# A nanobody against an Lcl C-terminal domain

The binder covers a surface made of short strands and neighbouring loops, where aromatic side chains lie among polar and acidic ones. This surface belongs to the target, an Lcl C-terminal domain-containing protein from an uncultured Sulfurovum species. The binder is a nanobody (VHH) of 117 residues. Nothing here is measured: structures and outcomes alike are computed predictions.

Target sequence: MIGMSSFINASSFSRANGVVNDSSTNLEWQDDYTDNNNMIKETTWENAIDYCETLTLDTKNDWRLPNLNELTSLVDDTKHNPSLNSLFENTNSNNYWSSTSPSDTNEDAWIVNFYYGFQDGNDKSFNSYVRCVRAGQ

Starting binder sequence: QVQLQESGGGLVEAGGSLRLSCLGSGLTDSLPIDGWFRQAPGKEREFVASIDSEPMTKNYADSVKGRFTISRDNAKNTVYLQMSSLKPEDTAVYYCAGITISEPIVWGQGTQVTVSS

In silico complex, binder last:
Amino acid sequence: MIGMSSFINASSFSRANGVVNDSSTNLEWQDDYTDNNNMIKETTWENAIDYCETLTLDTKNDWRLPNLNELTSLVDDTKHNPSLNSLFENTNSNNYWSSTSPSDTNEDAWIVNFYYGFQDGNDKSFNSYVRCVRAGQ
Amino acid sequence: QVQLQESGGGLVEAGGSLRLSCLGSGLTDSLPIDGWFRQAPGKEREFVASIDSEPMTKNYADSVKGRFTISRDNAKNTVYLQMSSLKPEDTAVYYCAGITISEPIVWGQGTQVTVSS
Repeated sequence: MIGMSSFINASSFSRANGVVNDSSTNLEWQDDYTDNNNMIKETTWENAIDYCETLTLDTKNDWRLPNLNELTSLVDDTKHNPSLNSLFENTNSNNYWSSTSPSDTNEDAWIVNFYYGFQDGNDKSFNSYVRCVRAGQ
Repeated sequence: QVQLQESGGGLVEAGGSLRLSCLGSGLTDSLPIDGWFRQAPGKEREFVASIDSEPMTKNYADSVKGRFTISRDNAKNTVYLQMSSLKPEDTAVYYCAGITISEPIVWGQGTQVTVSS
């Protein structure tokens, strides 16, 4: 019986062609920013939506801005600075836009901060980082 | 429900010192992370300092390293920010924050710090 219940947390993440696949959520995540001079896209909320909708990556064009729940699913609670799986090659510990707006204001949208993996509201006119998502296959 | 109340802000001359306090009320079911952020007019709120509970680790923004010290007194449920060698660019509203992973951050109401030249 020894070792049969190993705590190898088989990663649900795999990376190929600038895309990180998460089999636990059936989502694929952008991890290639060559379209932006190899810098993670940083922009206003409406431009973040447009950026993902116009993105072509890995021959796919159905990318979109993640909702808050999807983006929060990337938080790795065993890490900080960043609180993100190390398989990602394009990382920083900053605020990332979700497509979700708080119910009490239309001027804000939710972000996830990847230093400590918390959620917050941010003014849509400020800049935050973008990681596009699509449904996996 | 966690509620945070800052105090200790005010007007101070450049080179001076202030100590901010953040009194928290409520219970946390996870590792508490407490932080200080600040917001100058027309700018986004920016990180200043944080203190974890296990292991106890202190983190600082580069702009305040060596000048600011965060500390926690668990018996008083209070987090402090000792600010020294203050500069006019430290002028901002300072907010304390309660941080829980994968949850919305909890903000205090803020306390104004103004550093005159």

Numbering is sequential along each chain and follows no antibody scheme. At the start, the binder's CDR1 and CDR2 loops meet target Tyr116, while its CDR3 loop runs along the target strand from Gly117 to Asp120. All substitutions are in the binder, and each mutant is built from, and compared with, the best design so far. Substitutions carry forward only where stated.

## Around target Tyr116

Is p.Ile33Lys predicted to strengthen the binder's hold on the target?

Result: No, predicted binding gets far weaker. Ile33 in CDR1 rests against target Tyr116, whereas the lysine mutant cannot be placed reliably on the target. A flexible, charged side chain is probably a poor replacement for a nonpolar one beside this ring.

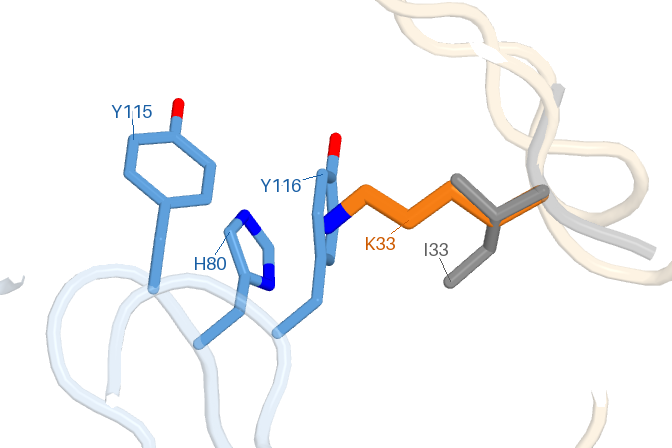
The p.Ile33Lys mutant is laid onto the earlier pose, with the old side chain in gray, the new one in orange, and target His80, Tyr115 and Tyr116 in blue. The close-ups each come from a single predicted structure, whose polar contacts are dashed; the text follows the consensus of the predictions, so the two can differ.

Is the p.Ile99Leu mutant a stronger binder in the model?

Result: No, it is modelled as far weaker. Both isoleucine and leucine at this CDR3 position lie against target Tyr116 and Phe118, so the contacts do not explain the loss. The two side chains differ in where they branch, which suggests that exact shape matters here.

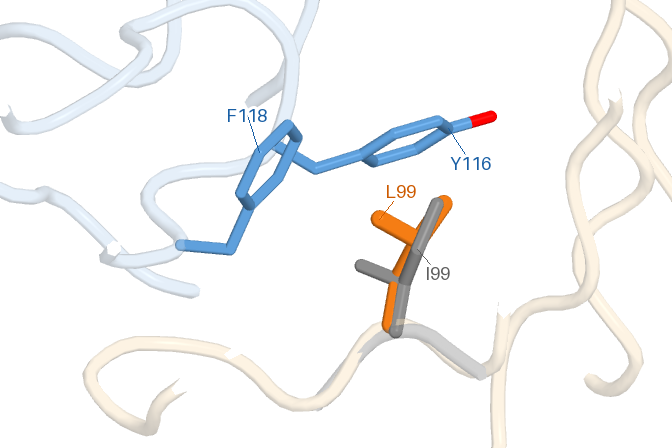
Substitution p.Ile99Leu is shown beside target Tyr116 and Phe118.

What is the predicted effect of p.Asp52Asn, p.Ser102Asp and p.Glu103Tyr together?

Result: Strongly negative. Binder residue 52 loses its hydrogen bond to target Tyr116 and only grazes it. Binder residues 102 and 103 keep their backbone bonds to the target strand, and the new Asp102 touches target Thr72. The lost bond, or a negative charge brought near target Asp77, could be responsible, but neither is tested alone.

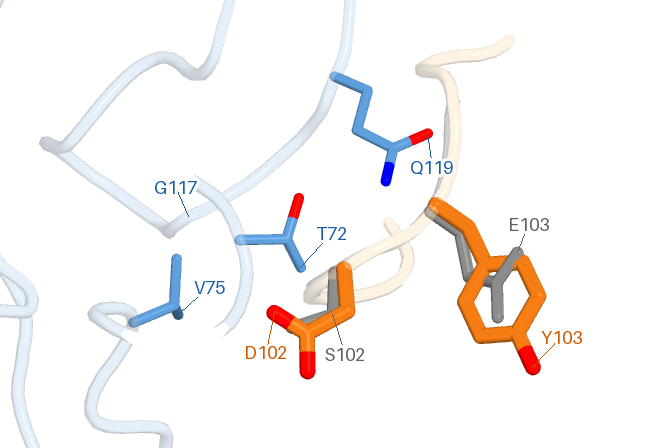
Substitutions p.Ser102Asp and p.Glu103Tyr are shown with target Thr72, Val75, Gly117 and Gln119.

Briefly: what does p.Ser50Ala do to predicted binding?

Result: Little or nothing, and the binder keeps Ser50. Alanine at this CDR2 position stays against target Tyr116 but lacks the hydroxyl that hydrogen-bonds to it. That bond therefore seems dispensable.

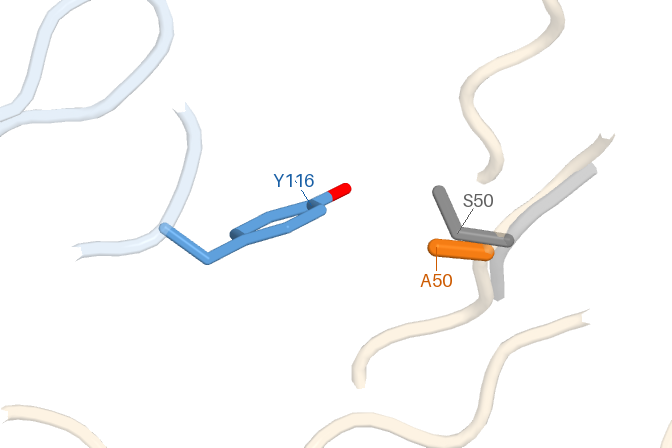
Substitution p.Ser50Ala is shown next to target Tyr116.

## CDR3 and its neighbours

Could you say whether p.Asp34Glu, p.Ser102Arg and p.Glu103Leu together are a favourable change?

Result: Yes, they are predicted to be favourable, and all three carry forward in the new best design so far. Binder Arg102 keeps the backbone bonds that serine makes to target Gly117 and Gln119. It also reaches target Thr72, Val75 and Asp77, hydrogen-bonding to the Val75 backbone and forming a salt bridge with Asp77.

Binder Leu103 keeps the backbone pairing with target Gln119, which binder Pro104 now touches too. Binder residue 34 has no lasting target contact before or after. A long, positive side chain suits a loop offering a carboxylate and backbone carbonyls, so arginine is a plausible contributor, but its share cannot be separated from the others.

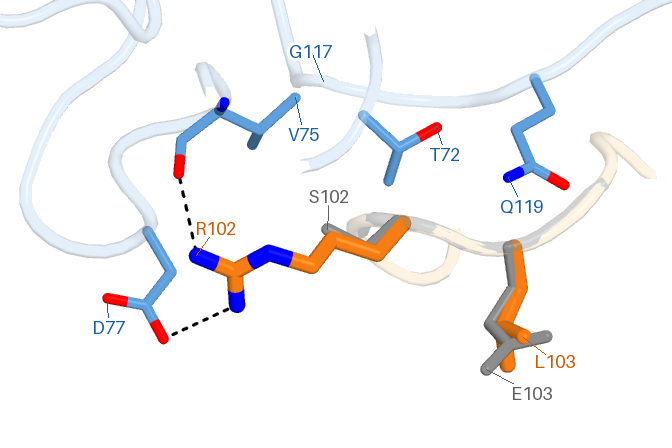
Substitutions p.Ser102Arg and p.Glu103Leu are shown with target Thr72, Val75, Asp77, Gly117 and Gln119.

Do p.Ser50Arg, p.Asn59Trp and p.Arg102Val strengthen the modelled hold on the target?

Result: No, modelled binding gets much weaker. Beforehand, binder Ser50 and Asn59 hydrogen-bond to target Tyr116, and binder Arg102 pairs with target Asp77. The mutant has no dependable bound arrangement. Bulky replacements may crowd the tyrosine, and valine has neither arginine's reach nor its charge.

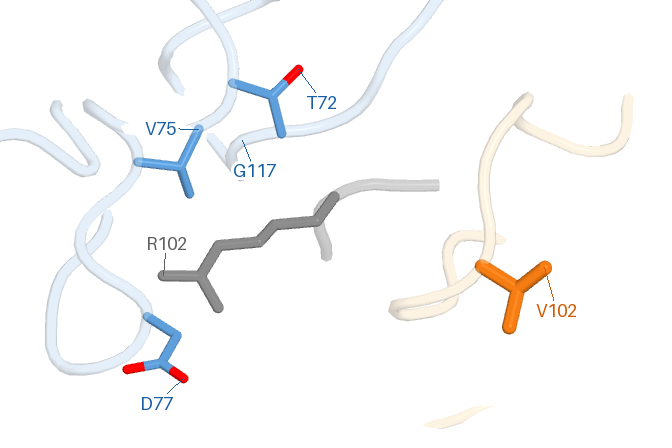
Substitution p.Arg102Val is laid onto the earlier pose beside target Thr72, Val75, Asp77 and Gly117.

Is the mutant with p.Asn59Arg, p.Ile101Leu and p.Leu103Ile a stronger binder?

Result: No, it is predicted to be far weaker. Binder Arg59 still touches target Tyr116, but its hydrogen bond goes to target His80 instead. Binder Leu101 keeps the contact with target Asp77 and adds Gly117, while binder Ile103 loses the backbone pairing with target Gln119. The new contacts may fail to repay the lost hydrogen bonds.

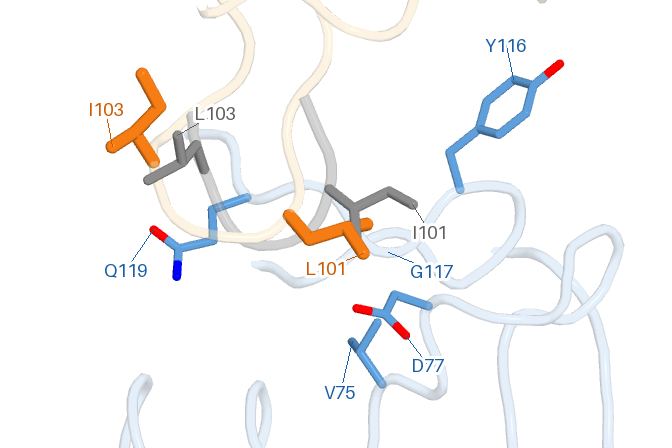
Substitutions p.Ile101Leu and p.Leu103Ile are shown with target Val75, Asp77, Tyr116, Gly117 and Gln119.

What is the computed effect of p.Pro104Arg on binding?

Result: Strongly negative. Binder Pro104 sits against target Trp110 and Gln119, and with arginine no convincing complex emerges. Proline fits well against aromatic rings and restricts its own backbone, so the substitution probably costs both packing and loop shape.

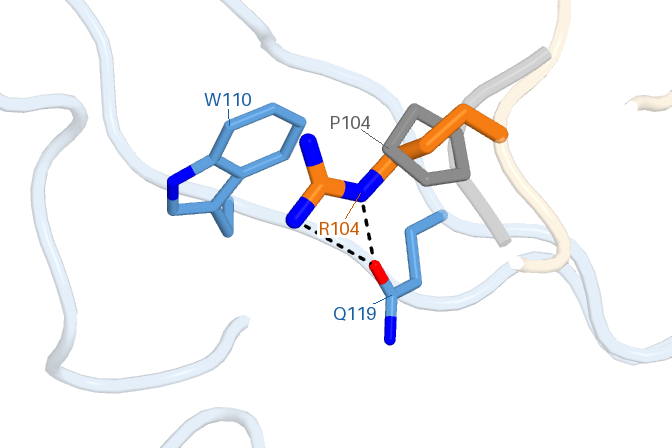
Substitution p.Pro104Arg is shown near target Trp110 and Gln119.

Briefly: how do p.Ile99Asn, p.Ile101Arg and p.Pro104Gly affect predicted binding?

Result: They impair it greatly. The original binder residues contact target Tyr116 and Phe118 (Ile99), Asp77 (Ile101), and Trp110 and Gln119 (Pro104). The mutant's placement is too uncertain to read contacts from. Removing so much nonpolar surface while adding a flexible glycine may leave CDR3 poorly anchored.

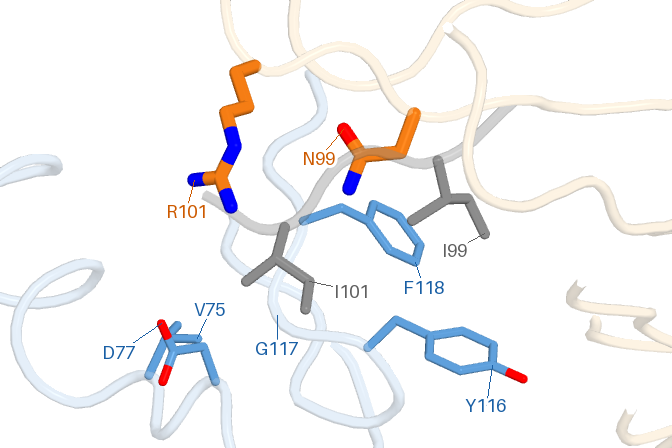
Substitutions p.Ile99Asn and p.Ile101Arg are laid onto the earlier pose near target Asp77, Tyr116 and Phe118.

## The backbone pairing at target Gln119

Would you say that p.Leu103Phe is a favourable change for binding?

Result: It is predicted to be neutral, and the binder keeps Leu103. Phenylalanine makes the same backbone bond to target Gln119 as leucine. Because this contact uses main-chain atoms, a larger side chain apparently adds little.

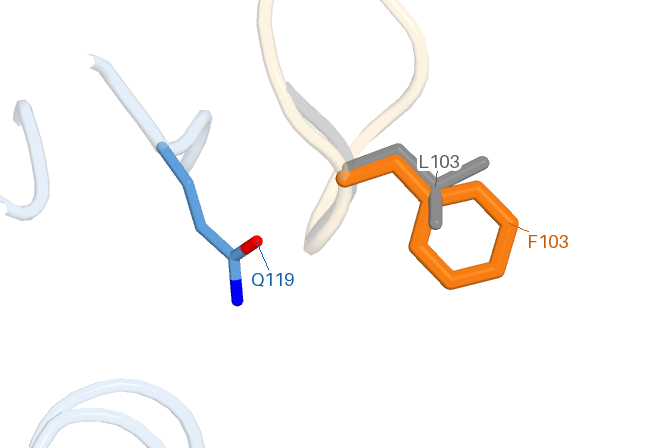
Substitution p.Leu103Phe is shown beside target Gln119.

Does p.Leu103Arg strengthen the binder's hold on the target?

Result: No, predicted binding stays roughly where it is, and leucine again remains. The backbone bond to target Gln119 persists, and binder Ile101 gains contact with target Val75 and Gly117. Meanwhile, binder Arg102 loses its packing and salt bridge with target Asp77, along with its backbone bond to Gln119. Either these changes offset each other, or that salt bridge matters less than it appears to.

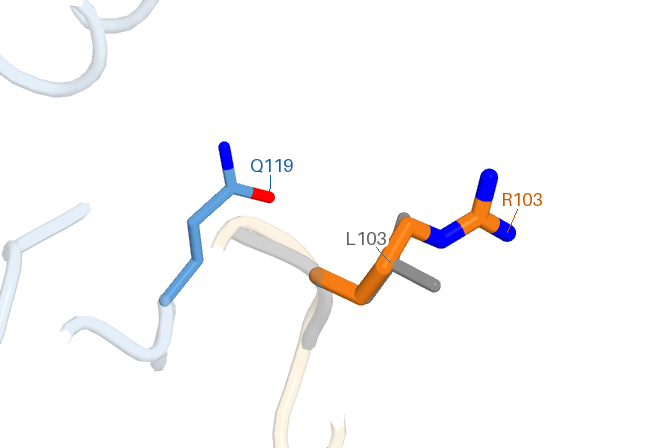
Substitution p.Leu103Arg is shown beside target Gln119.

## Across the target's aromatic surface

Is the mutant with p.Asp52Leu, p.Ile101Phe and p.Ile105Asn a stronger binder?

Result: No, it is computed to be much weaker. In the best design so far, binder Asp52 has no consistent target contact, and binder Ile101 touches target Asp77. Binder Ile105 lies on target Phe118 and Asp120 and pairs with the Gln119 backbone. The mutant yields no trustworthy complex, perhaps because asparagine covers the target ring poorly or phenylalanine is too bulky.

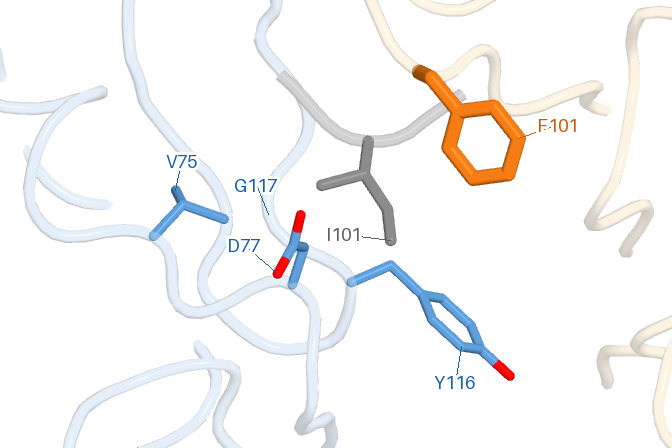
Substitution p.Ile101Phe is laid onto the earlier pose with target Val75, Asp77, Tyr116 and Gly117.

What is the expected effect of p.Asn59Leu, p.Pro104Gly and p.Ile105Leu on binding?

Result: Strongly negative, with no reliable placement on the target. Binder Leu59 cannot reproduce asparagine's side-chain hydrogen bond to target Tyr116, and Gly104 has no ring to set against target Trp110. Binder Leu105 changes the shape presented to target Phe118. Any of these could contribute.

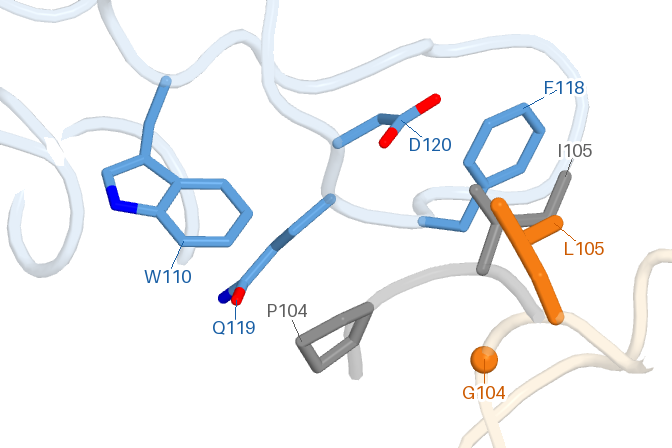
Substitutions p.Ile105Leu and p.Pro104Gly are shown with target Trp110, Phe118, Gln119 and Asp120.

Briefly: what do p.Asp52Ile, p.Arg102Asn and p.Ile105Val do to predicted binding?

Result: They impair it. Binder Asn102 keeps the backbone bonds and the contact with target Thr72, but no longer reaches target Val75 or Asp77. Binder Val105 retains isoleucine's contacts, and binder Ile52 merely brushes target Tyr116. Binder Glu44 and Pro104 also lose touch with target Phe126 and Gln119, respectively. The shorter reach at binder position 102 is one possible cause.

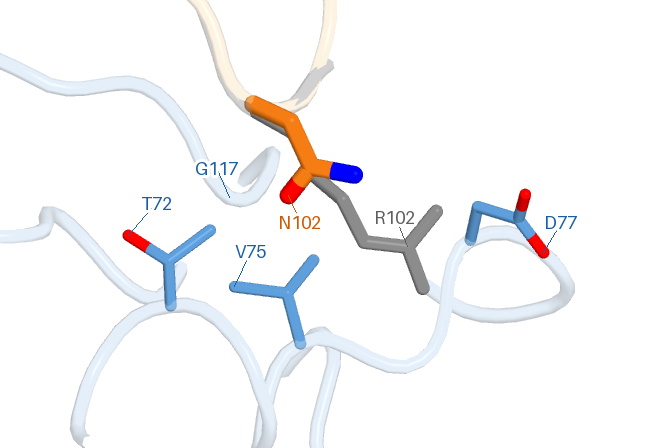
Substitution p.Arg102Asn is shown with target Thr72, Val75, Asp77 and Gly117.

Could you say whether p.Ser50Phe, p.Asn59Arg and p.Pro104Asp together favour binding?

Result: No, they are predicted to be very unfavourable. The mutant's position on the target is unresolved. Large side chains replace the small hydrogen-bonding partners of target Tyr116, and a charge replaces the proline against target Trp110. Crowding and lost packing are both reasonable explanations.

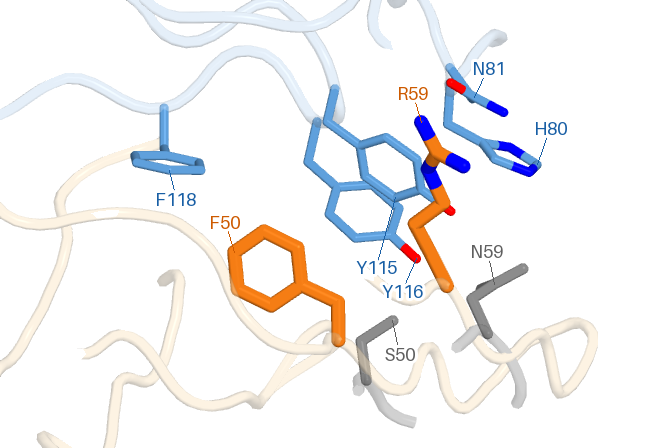
Substitutions p.Asn59Arg and p.Ser50Phe are shown with target His80, Asn81, Tyr115, Tyr116 and Phe118.

Do p.Ile33Leu, p.Asp52Asn and p.Ile105Arg strengthen the hold on the target?

Result: No, predicted binding gets far weaker, and the model settles on no clear complex. Arginine puts a charge where binder Ile105 covers target Phe118, and nearby target Asp120 evidently does not rescue the mutant. Leucine may also fit differently from binder Ile33 against target Tyr116. Binder Asp52 has no stable contact to lose, though its substitution cannot be ruled out as a cause.

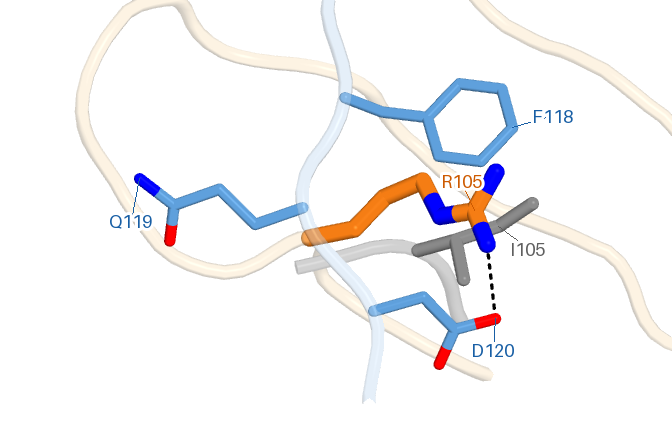
Substitution p.Ile105Arg is shown beside target Phe118, Gln119 and Asp120.

Is the p.Ile33Ala mutant a stronger binder?

Result: Yes, it is predicted to be stronger, and the substitution is kept. Alanine still touches target Tyr116, and binder Asp52 now lies against that tyrosine too, while binder Pro104 loses contact with target Gln119. A smaller nonpolar side chain may let CDR2 settle around the ring, which would also fit the poor predictions for lysine and for the mutant containing leucine here.

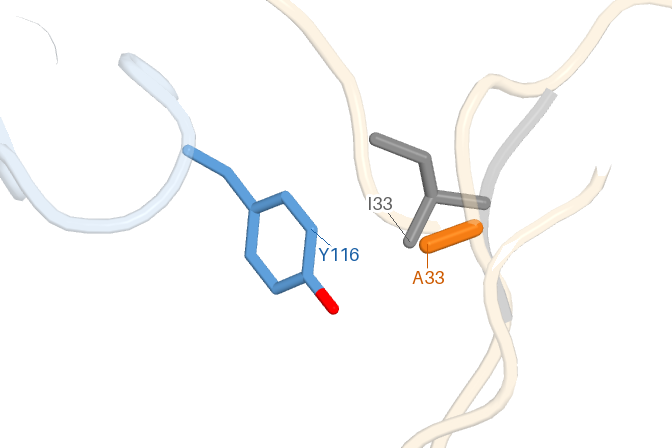
Substitution p.Ile33Ala is shown next to target Tyr116.

## The whole interface

The best design overall carries p.Ile33Ala, p.Asp34Glu, p.Ser102Arg and p.Glu103Leu. It is predicted to bind far better than the starting design, and its interface is modelled with confidence.

Final binder sequence: QVQLQESGGGLVEAGGSLRLSCLGSGLTDSLPAEGWFRQAPGKEREFVASIDSEPMTKNYADSVKGRFTISRDNAKNTVYLQMSSLKPEDTAVYYCAGITIRLPIVWGQGTQVTVSS

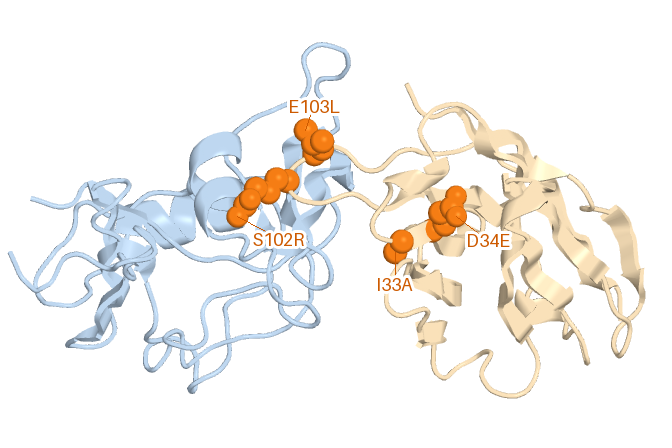
The final complex is shown with the target in pale blue, the binder in pale orange, and the side chains that differ from the start as orange spheres.

Around target Tyr116, the predictions favour compact binder side chains: alanine at 33, serine or alanine at 50, and the hydrogen-bonding Asp52 and Asn59, the last of which also reaches target Tyr115 in the final model. Lysine at binder position 33 is best avoided. Bulky residues at 50 and 59 also fare badly, although they appear only in combined mutants.

Along the target strand, the predictions favour a CDR3 that keeps its backbone pairing with target Gly117 and Gln119 and covers the neighbouring rings with nonpolar side chains. Single substitutions support keeping binder Ile99, where even leucine is costly, and binder Pro104 against target Trp110. The case for binder Ile101 and Ile105 rests on combined mutants. Binder position 103 accepts leucine, phenylalanine or arginine with its backbone bond intact.

Toward target Thr72, Val75 and Asp77, the favoured designs carry a long, positive arginine at binder position 102, though its benefit is never isolated. Binder framework residues Glu44 and Trp107 meet target Phe126 and Asp120, respectively, and remain untested. Overall, the predictions favour preserving the shape of CDR3, leaving room around target Tyr116, and keeping new charges away from the target's aromatic rings.